# Side-chain changes in a minibinder against an acyltransferase

The target was an acyltransferase from the Terrabacteria group, possibly a single domain of it.

Target sequence: MWSLPTITGQGDVAARLRVGPICRFNVGCFLNLGSSITIGRHVGFGQQVMLLTETHAIGPADYRSGQLTPKPVVIGDGCWIGARATILPGVTIGPGSVVAAGAVVTKDVPPNTLVGGVPARVLRPLPTESGARKAESAPRSPLHEAQP

Starting binder, 75 residues: SSALNIEMDEDDPKEDAYQFAMIAHALAQNELKQGDFEKVEKILEDLEDQAEETDDPEIAELYLKVIRKFRKKMQ

Predicted complex (target, then binder):
Amino acid sequence: MWSLPTITGQGDVAARLRVGPICRFNVGCFLNLGSSITIGRHVGFGQQVMLLTETHAIGPADYRSGQLTPKPVVIGDGCWIGARATILPGVTIGPGSVVAAGAVVTKDVPPNTLVGGVPARVLRPLPTESGARKAESAPRSPLHEAQP
Amino acid sequence: SSALNIEMDEDDPKEDAYQFAMIAHALAQNELKQGDFEKVEKILEDLEDQAEETDDPEIAELYLKVIRKFRKKMQ
């Protein structure tokens, strides 16, 4: 069952969001669009995933939340982002990767890689073989990404 | 020019429609909170374009429900 994600941001927020085909957002996802979020095709999000694109520079001791610093988030094709994962500003998650539930991703994730933990670390590589040999290989979409 | 950058897969039009409507709804809700009625209307125009483009009446009604909801809120 799909649920509305919460989207926040000021200005032309719609222009900063790109979503590929056949993505799934489970209950309670949160997308902060202070900078751009680009999501590829066939990306699945577990419950309460947070995509964050705004942070602050670390300021002086008497006011640590310094200058607002927007940084984009990119989620590659085919990724599975586990429940309650948090993707920090500026992170790119390479295609085919999995973020374990509860992880806080602070750095880019290579393609076809399982990461987990707080902060997230590489746990293991994932197979690069397509799902064509499995029952779910029946084509729903032969197109990868359409461009106008 | 479209207000929404949501790609669709013509091989699965019902899944595409649910995704499009859901994202459009969430974006329109944020713009309404900001009081930016013009941006809400641009999002609704994209929904209208999609409703006119489909020949599936269930898909068209899905988009129209979102449009009606927001136009009522802005009265």

All structures here were computed, and every verdict on binding came from a predicted interface score rather than a measurement.

## N5→G + Q19→M

N5, in the binder's N-terminal loop, lay against target R18 and hydrogen-bonded to the A14 backbone. Binder Q19, in helix 1, touched target W2 and C23 and bonded to the backbone of G20 and C23.

The variant scored below the starting design. G5 kept only the backbone pairing with target V19, and M19 also touched only V19. The lost hydrogen bonds probably mattered, though the two changes could not be separated.

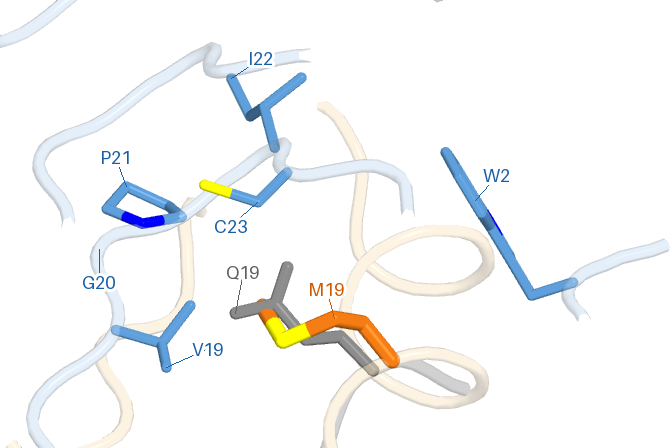
Q19→M near target W2, V19, G20 and C23, with the old side chain gray, the new one orange and the target blue. In every panel, a dashed line is a polar contact in that particular model; some don't hold up in repeat predictions, and the text doesn't count them.

## L4→N + D9→S

In the same loop, L4 grazed target A14, while D9 rested on target P21 and formed a salt bridge with R41.

Computed binding fell sharply, and no reliable pose emerged. Serine cannot replace the carboxylate's charge, a plausible cost, but L4→N may have contributed.

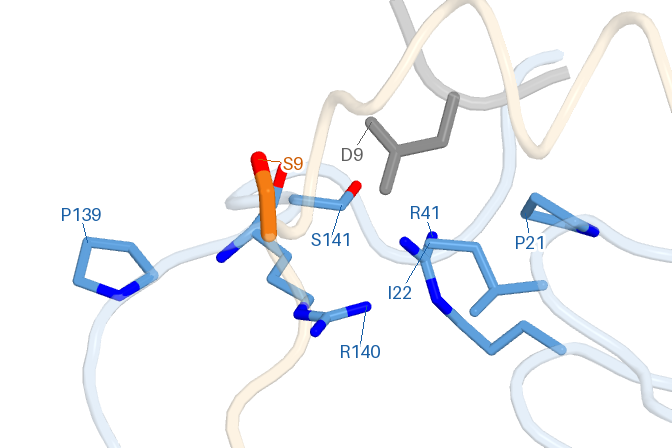
D9→S, laid onto the parent's pose, near target P21, I22 and R41.

## D9→W

Here the loop aspartate that paired with target R41 was replaced alone.

The modelled interface deteriorated. The indole lay against target P21 and I22, but this nonpolar contact apparently did not repay the lost salt bridge.

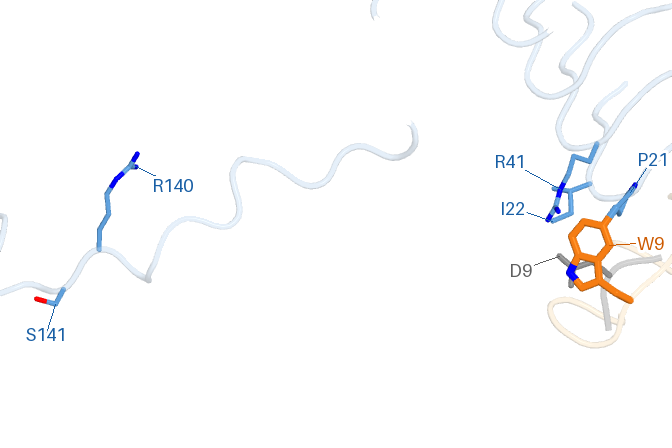
D9→W beside target P21, I22 and R41.

## K39→Y + K69→E

Binder K39, in helix 2, touched target D12. K69, in helix 3, had no persistent target contact.

The pair was expected to reduce affinity. Y39 reached target G11 as well as D12, and E69 stayed clear. Removing a positive charge beside an aspartate may have hurt, though neither change was isolated here.

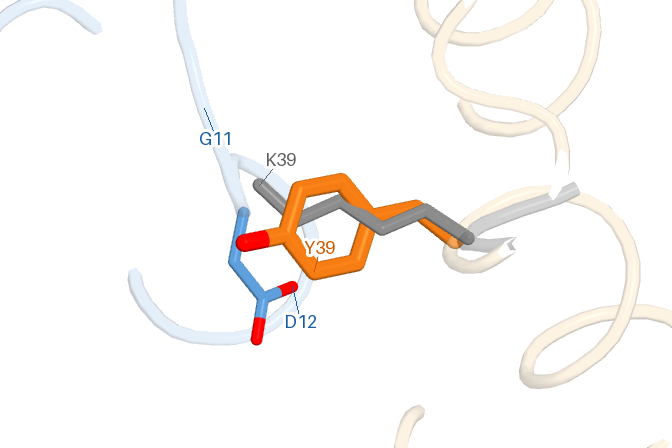
K39→Y beside target G11 and D12.

## E7→L

Binder E7, in the loop, paired its backbone with target V19 and lay against G20.

Computed binding went down. Leucine kept both interactions and others appeared elsewhere, so the contacts did not explain the loss.

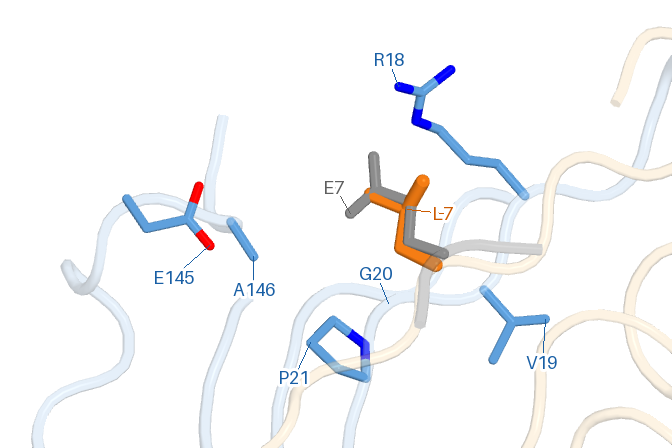
E7→L near target R18, V19, G20 and P21.

## Y18→F + A26→D

On helix 1, Y18 leaned on target W2, and A26 sat against target P5 and I7.

This variant scored far below the parent and could not be placed reliably. A carboxylate pushed against nonpolar side chains seemed the likelier culprit, although the missing tyrosine hydroxyl was not tested separately.

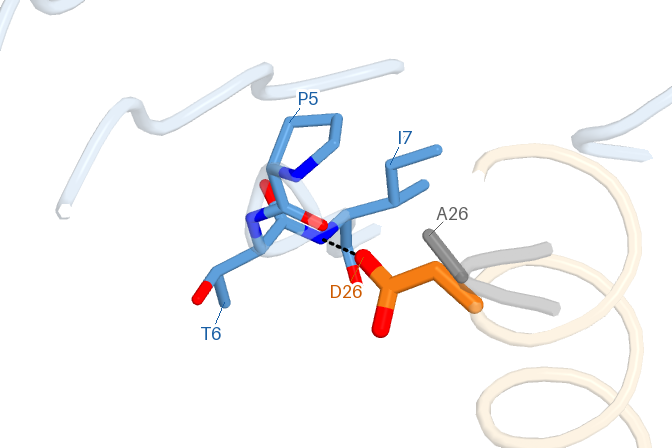
A26→D near target P5, T6 and I7.

## N5→A + K39→E

These changes replaced the loop amide bonded to target A14 and the helix 2 lysine beside target D12.

Predicted affinity dropped steeply, with no dependable binding mode. Alanine cannot make the side-chain hydrogen bond, and glutamate would bring like charges together; either could have been responsible.

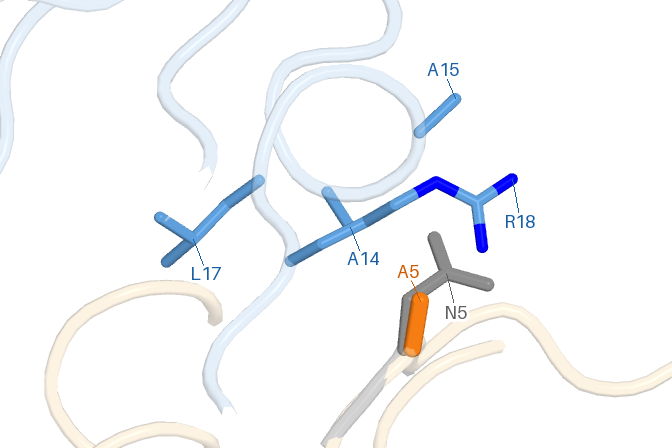
N5→A near target A14, A15, L17 and R18.

## N5→Y + E7→R

Both binder residues paired through their backbones with target V19, their side chains lying by target R18 and G20, respectively.

The modelled interface deteriorated badly, leaving the pose uncertain. Large side chains may have disturbed the pairing, or arginine may have suited this already basic surface poorly.

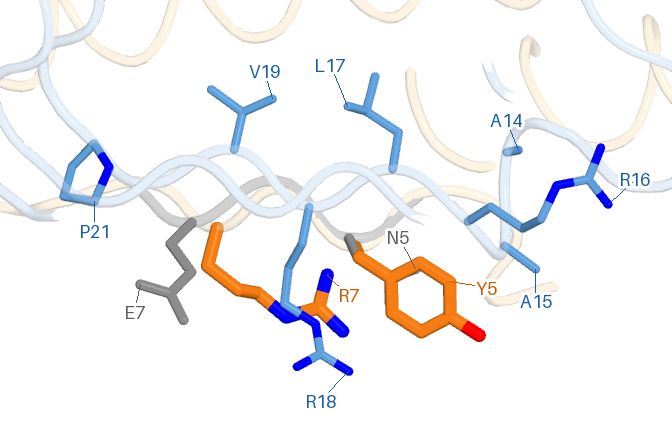
N5→Y + E7→R near target A14, R16, R18, V19 and P21.

## N5→E

The loop asparagine that contacted target A14, R18 and V19 was now changed alone.

Computed binding went down markedly. E5 retained R18 and V19 but lost the A14 hydrogen bond and formed no salt bridge. A carboxylate may be unwelcome so near backbone carbonyls.

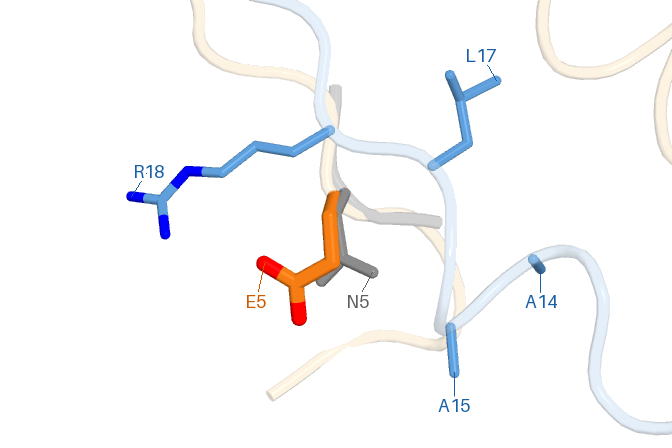
N5→E beside target A14, A15, L17 and R18.

## E15→Y

Binder E15, in helix 1, formed a salt bridge with target R24.

The variant scored below the parent, still the starting design. Tyrosine touched target W2, I22, C23 and R24 and bonded to the C23 backbone. As at position 9, broader contact apparently failed to compensate for a charge pair.

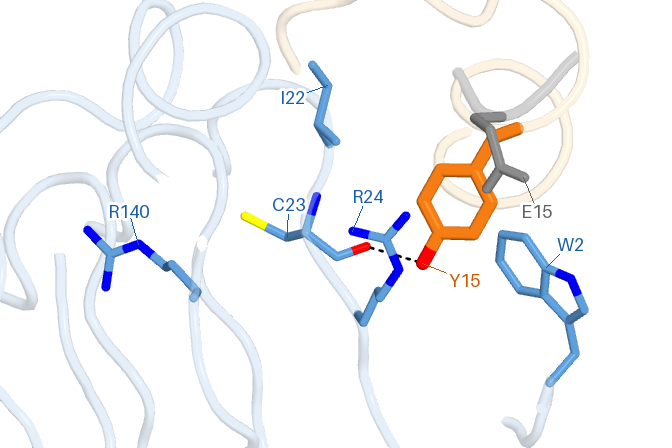
E15→Y among target W2, I22, C23 and R24.

## I23→L

Binder I23, midway along helix 1, rested against target F25.

The modelled interface improved greatly, and this variant became the parent. L23 reached target V19 as well as F25. Leucine branches farther from the backbone than isoleucine, which probably let it fit better between these strand residues. Neighbours adjusted too: binder I6 met target V19, and binder Q19 gave up its bonds to G20 and C23, settling against R24.

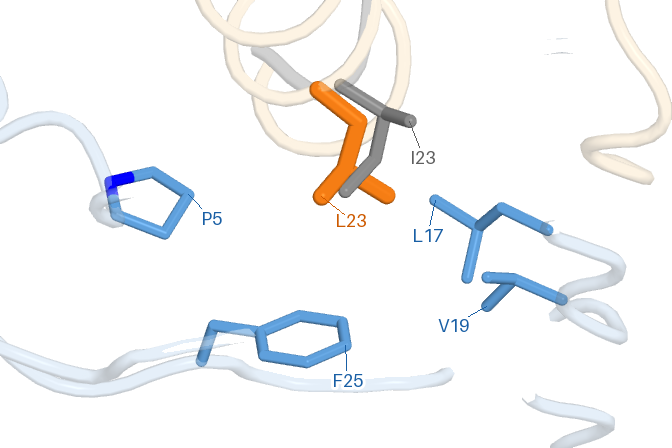
I23→L among target P5, L17, V19 and F25.

## K39→Y

The helix 2 lysine touching target D12 was replaced alone, on the new parent.

This was expected to reduce affinity substantially. Y39 still touched D12, but binder I6 lost target V19, and binder N30 lost its bond to the target I7 backbone. The result suggested that the positive charge mattered more than simple contact.

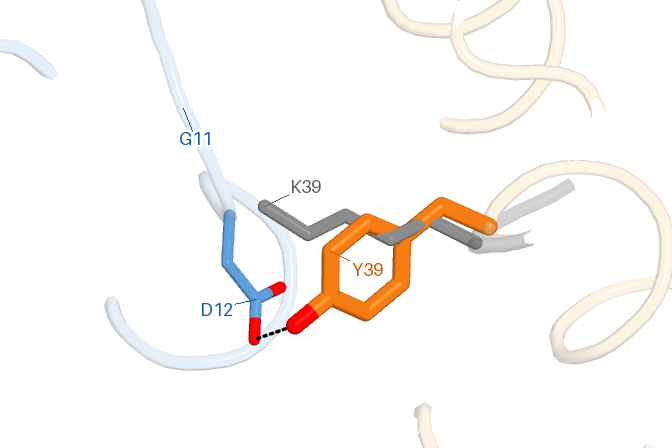
K39→Y next to target G11 and D12.

## Q19→R

In this parent, Q19 of helix 1 touched target C23 and R24 and hydrogen-bonded to the F25 backbone.

Computed binding declined. Arginine shifted toward target P21 and I22 and bonded to C23 instead, while binder E15 lost R24 and binder D16 lost its bond to I22. The longer, charged side chain probably unsettled this polar network.

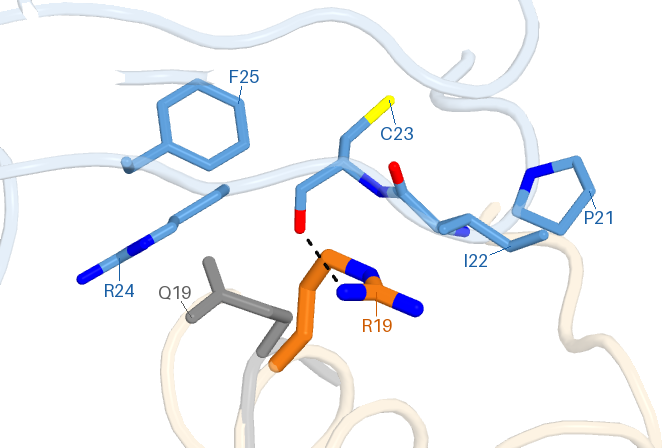
Q19→R near target P21, I22, C23, R24 and F25.

## N5→H + D12→H

Binder N5 still contacted target R18 and V19, though it no longer bonded to A14. The binder's own D12, also in the loop, had no lasting target contact.

The variant scored above the parent and was carried forward. H5 kept those contacts and added target A15, while H12 met target I22. The rings may have added useful packing without a negative charge, but neither could be credited individually.

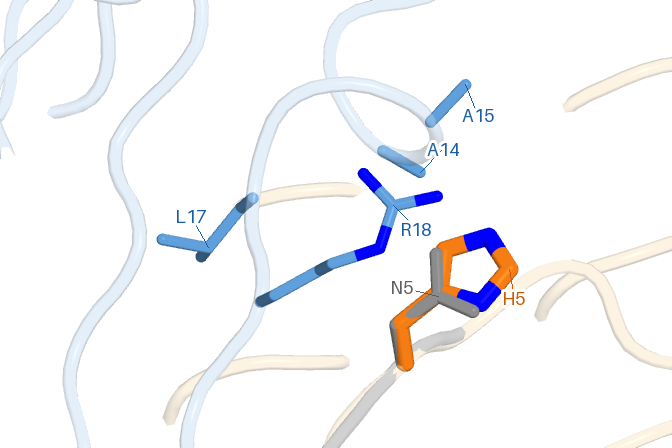
N5→H beside target A14, A15, L17 and R18.

## A21→I + L23→F

On helix 1, A21 made no regular contact with the target, whereas L23 lay against target V19 and F25.

The modelled interface deteriorated. I21 reached target W2, and F23 extended to target P5, L17 and L31, but binder D16 lost its salt bridge with target R24. The added bulk at either position may have displaced the helix.

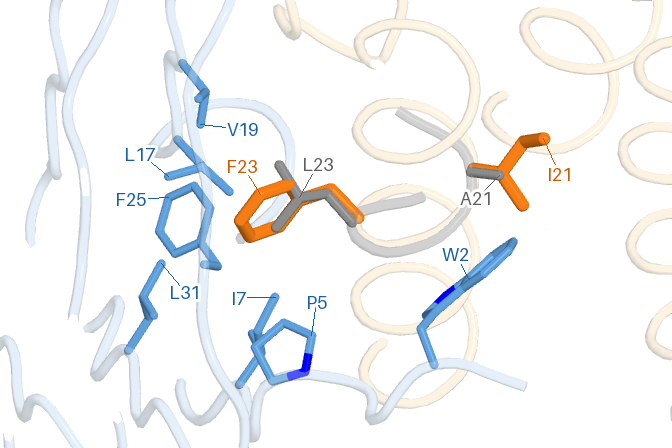
L23→F + A21→I among target W2, P5, L17, V19, F25 and L31.

## A3→L + L23→G

Loop residue A3 only brushed target A14 and A15; binder L23 filled the space by target V19 and F25.

Computed binding plunged, and the binder had no convincing placement. Glycine would empty that space and weaken the helix, a likely explanation, although A3→L was not isolated.

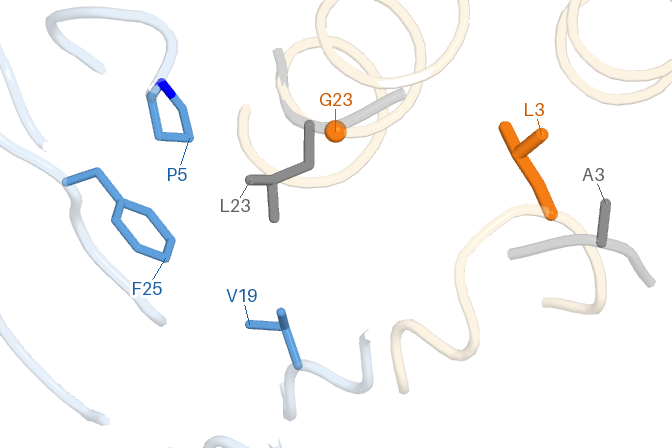
L23→G + A3→L, with target P5, V19 and F25.

## Y18→K + K39→Y

Binder Y18 rested on target W2 from helix 1, and binder K39 on target D12 from helix 2.

The pair scored below the parent. K18 made no sustained contact, while Y39 touched target G11 and D12, and binder N30 again lost its bond to target I7. Losing the aromatic contact and losing the charge at 39 were both plausible costs.

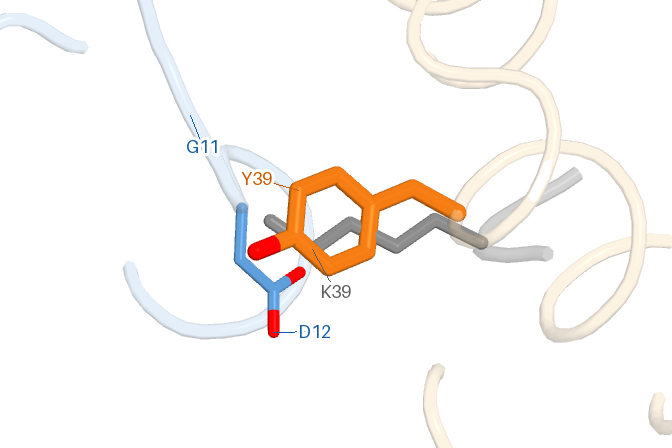
K39→Y with target G11 and D12.

## The best design and what the target wants

The best design carried N5→H + D12→H + I23→L. It scored far above the start, with a confidently predicted interface.

Final sequence: SSALHIEMDEDHPKEDAYQFAMLAHALAQNELKQGDFEKVEKILEDLEDQAEETDDPEIAELYLKVIRKFRKKMQ

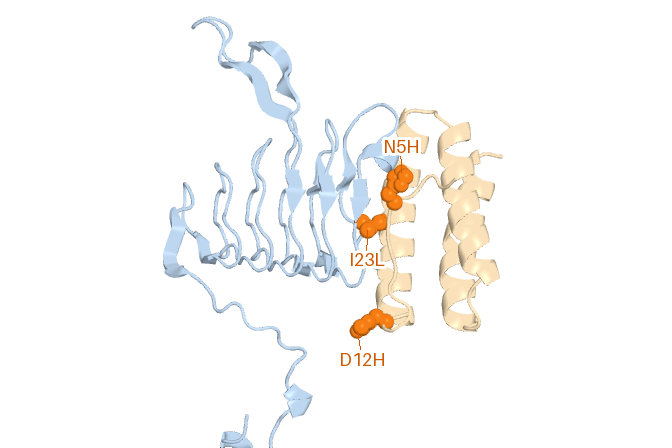
The final complex, with the target pale blue, the binder pale orange and the changed side chains as orange spheres.

The predictions favored a nonpolar face on helix 1, with binder M22, L23, A26 and L27 covering target L4, P5, I7, V13, L17, V19 and F25, and binder Y18 on target W2. Leucine at 23 gave the clearest gain. Variants with phenylalanine or glycine there, or aspartate at 26, fared worse, though each carried a second change.

The binder's loop paired with target V19 through the backbones of positions 5 and 7. Histidines at 5 and 12 were favored together, while glutamate at 5 and leucine at 7 were disfavored. Binder Q19, N30 and Q34 supplied amides that bonded to target backbone, although only Q19 was varied.

Around the edges, the predictions favored complementary charge: binder D9 by target R41, binder E15 and D16 by target R24, and binder K39 by target D12. Aromatic replacements at 9, 15 and 39 all lowered computed binding, even when they touched more of the target.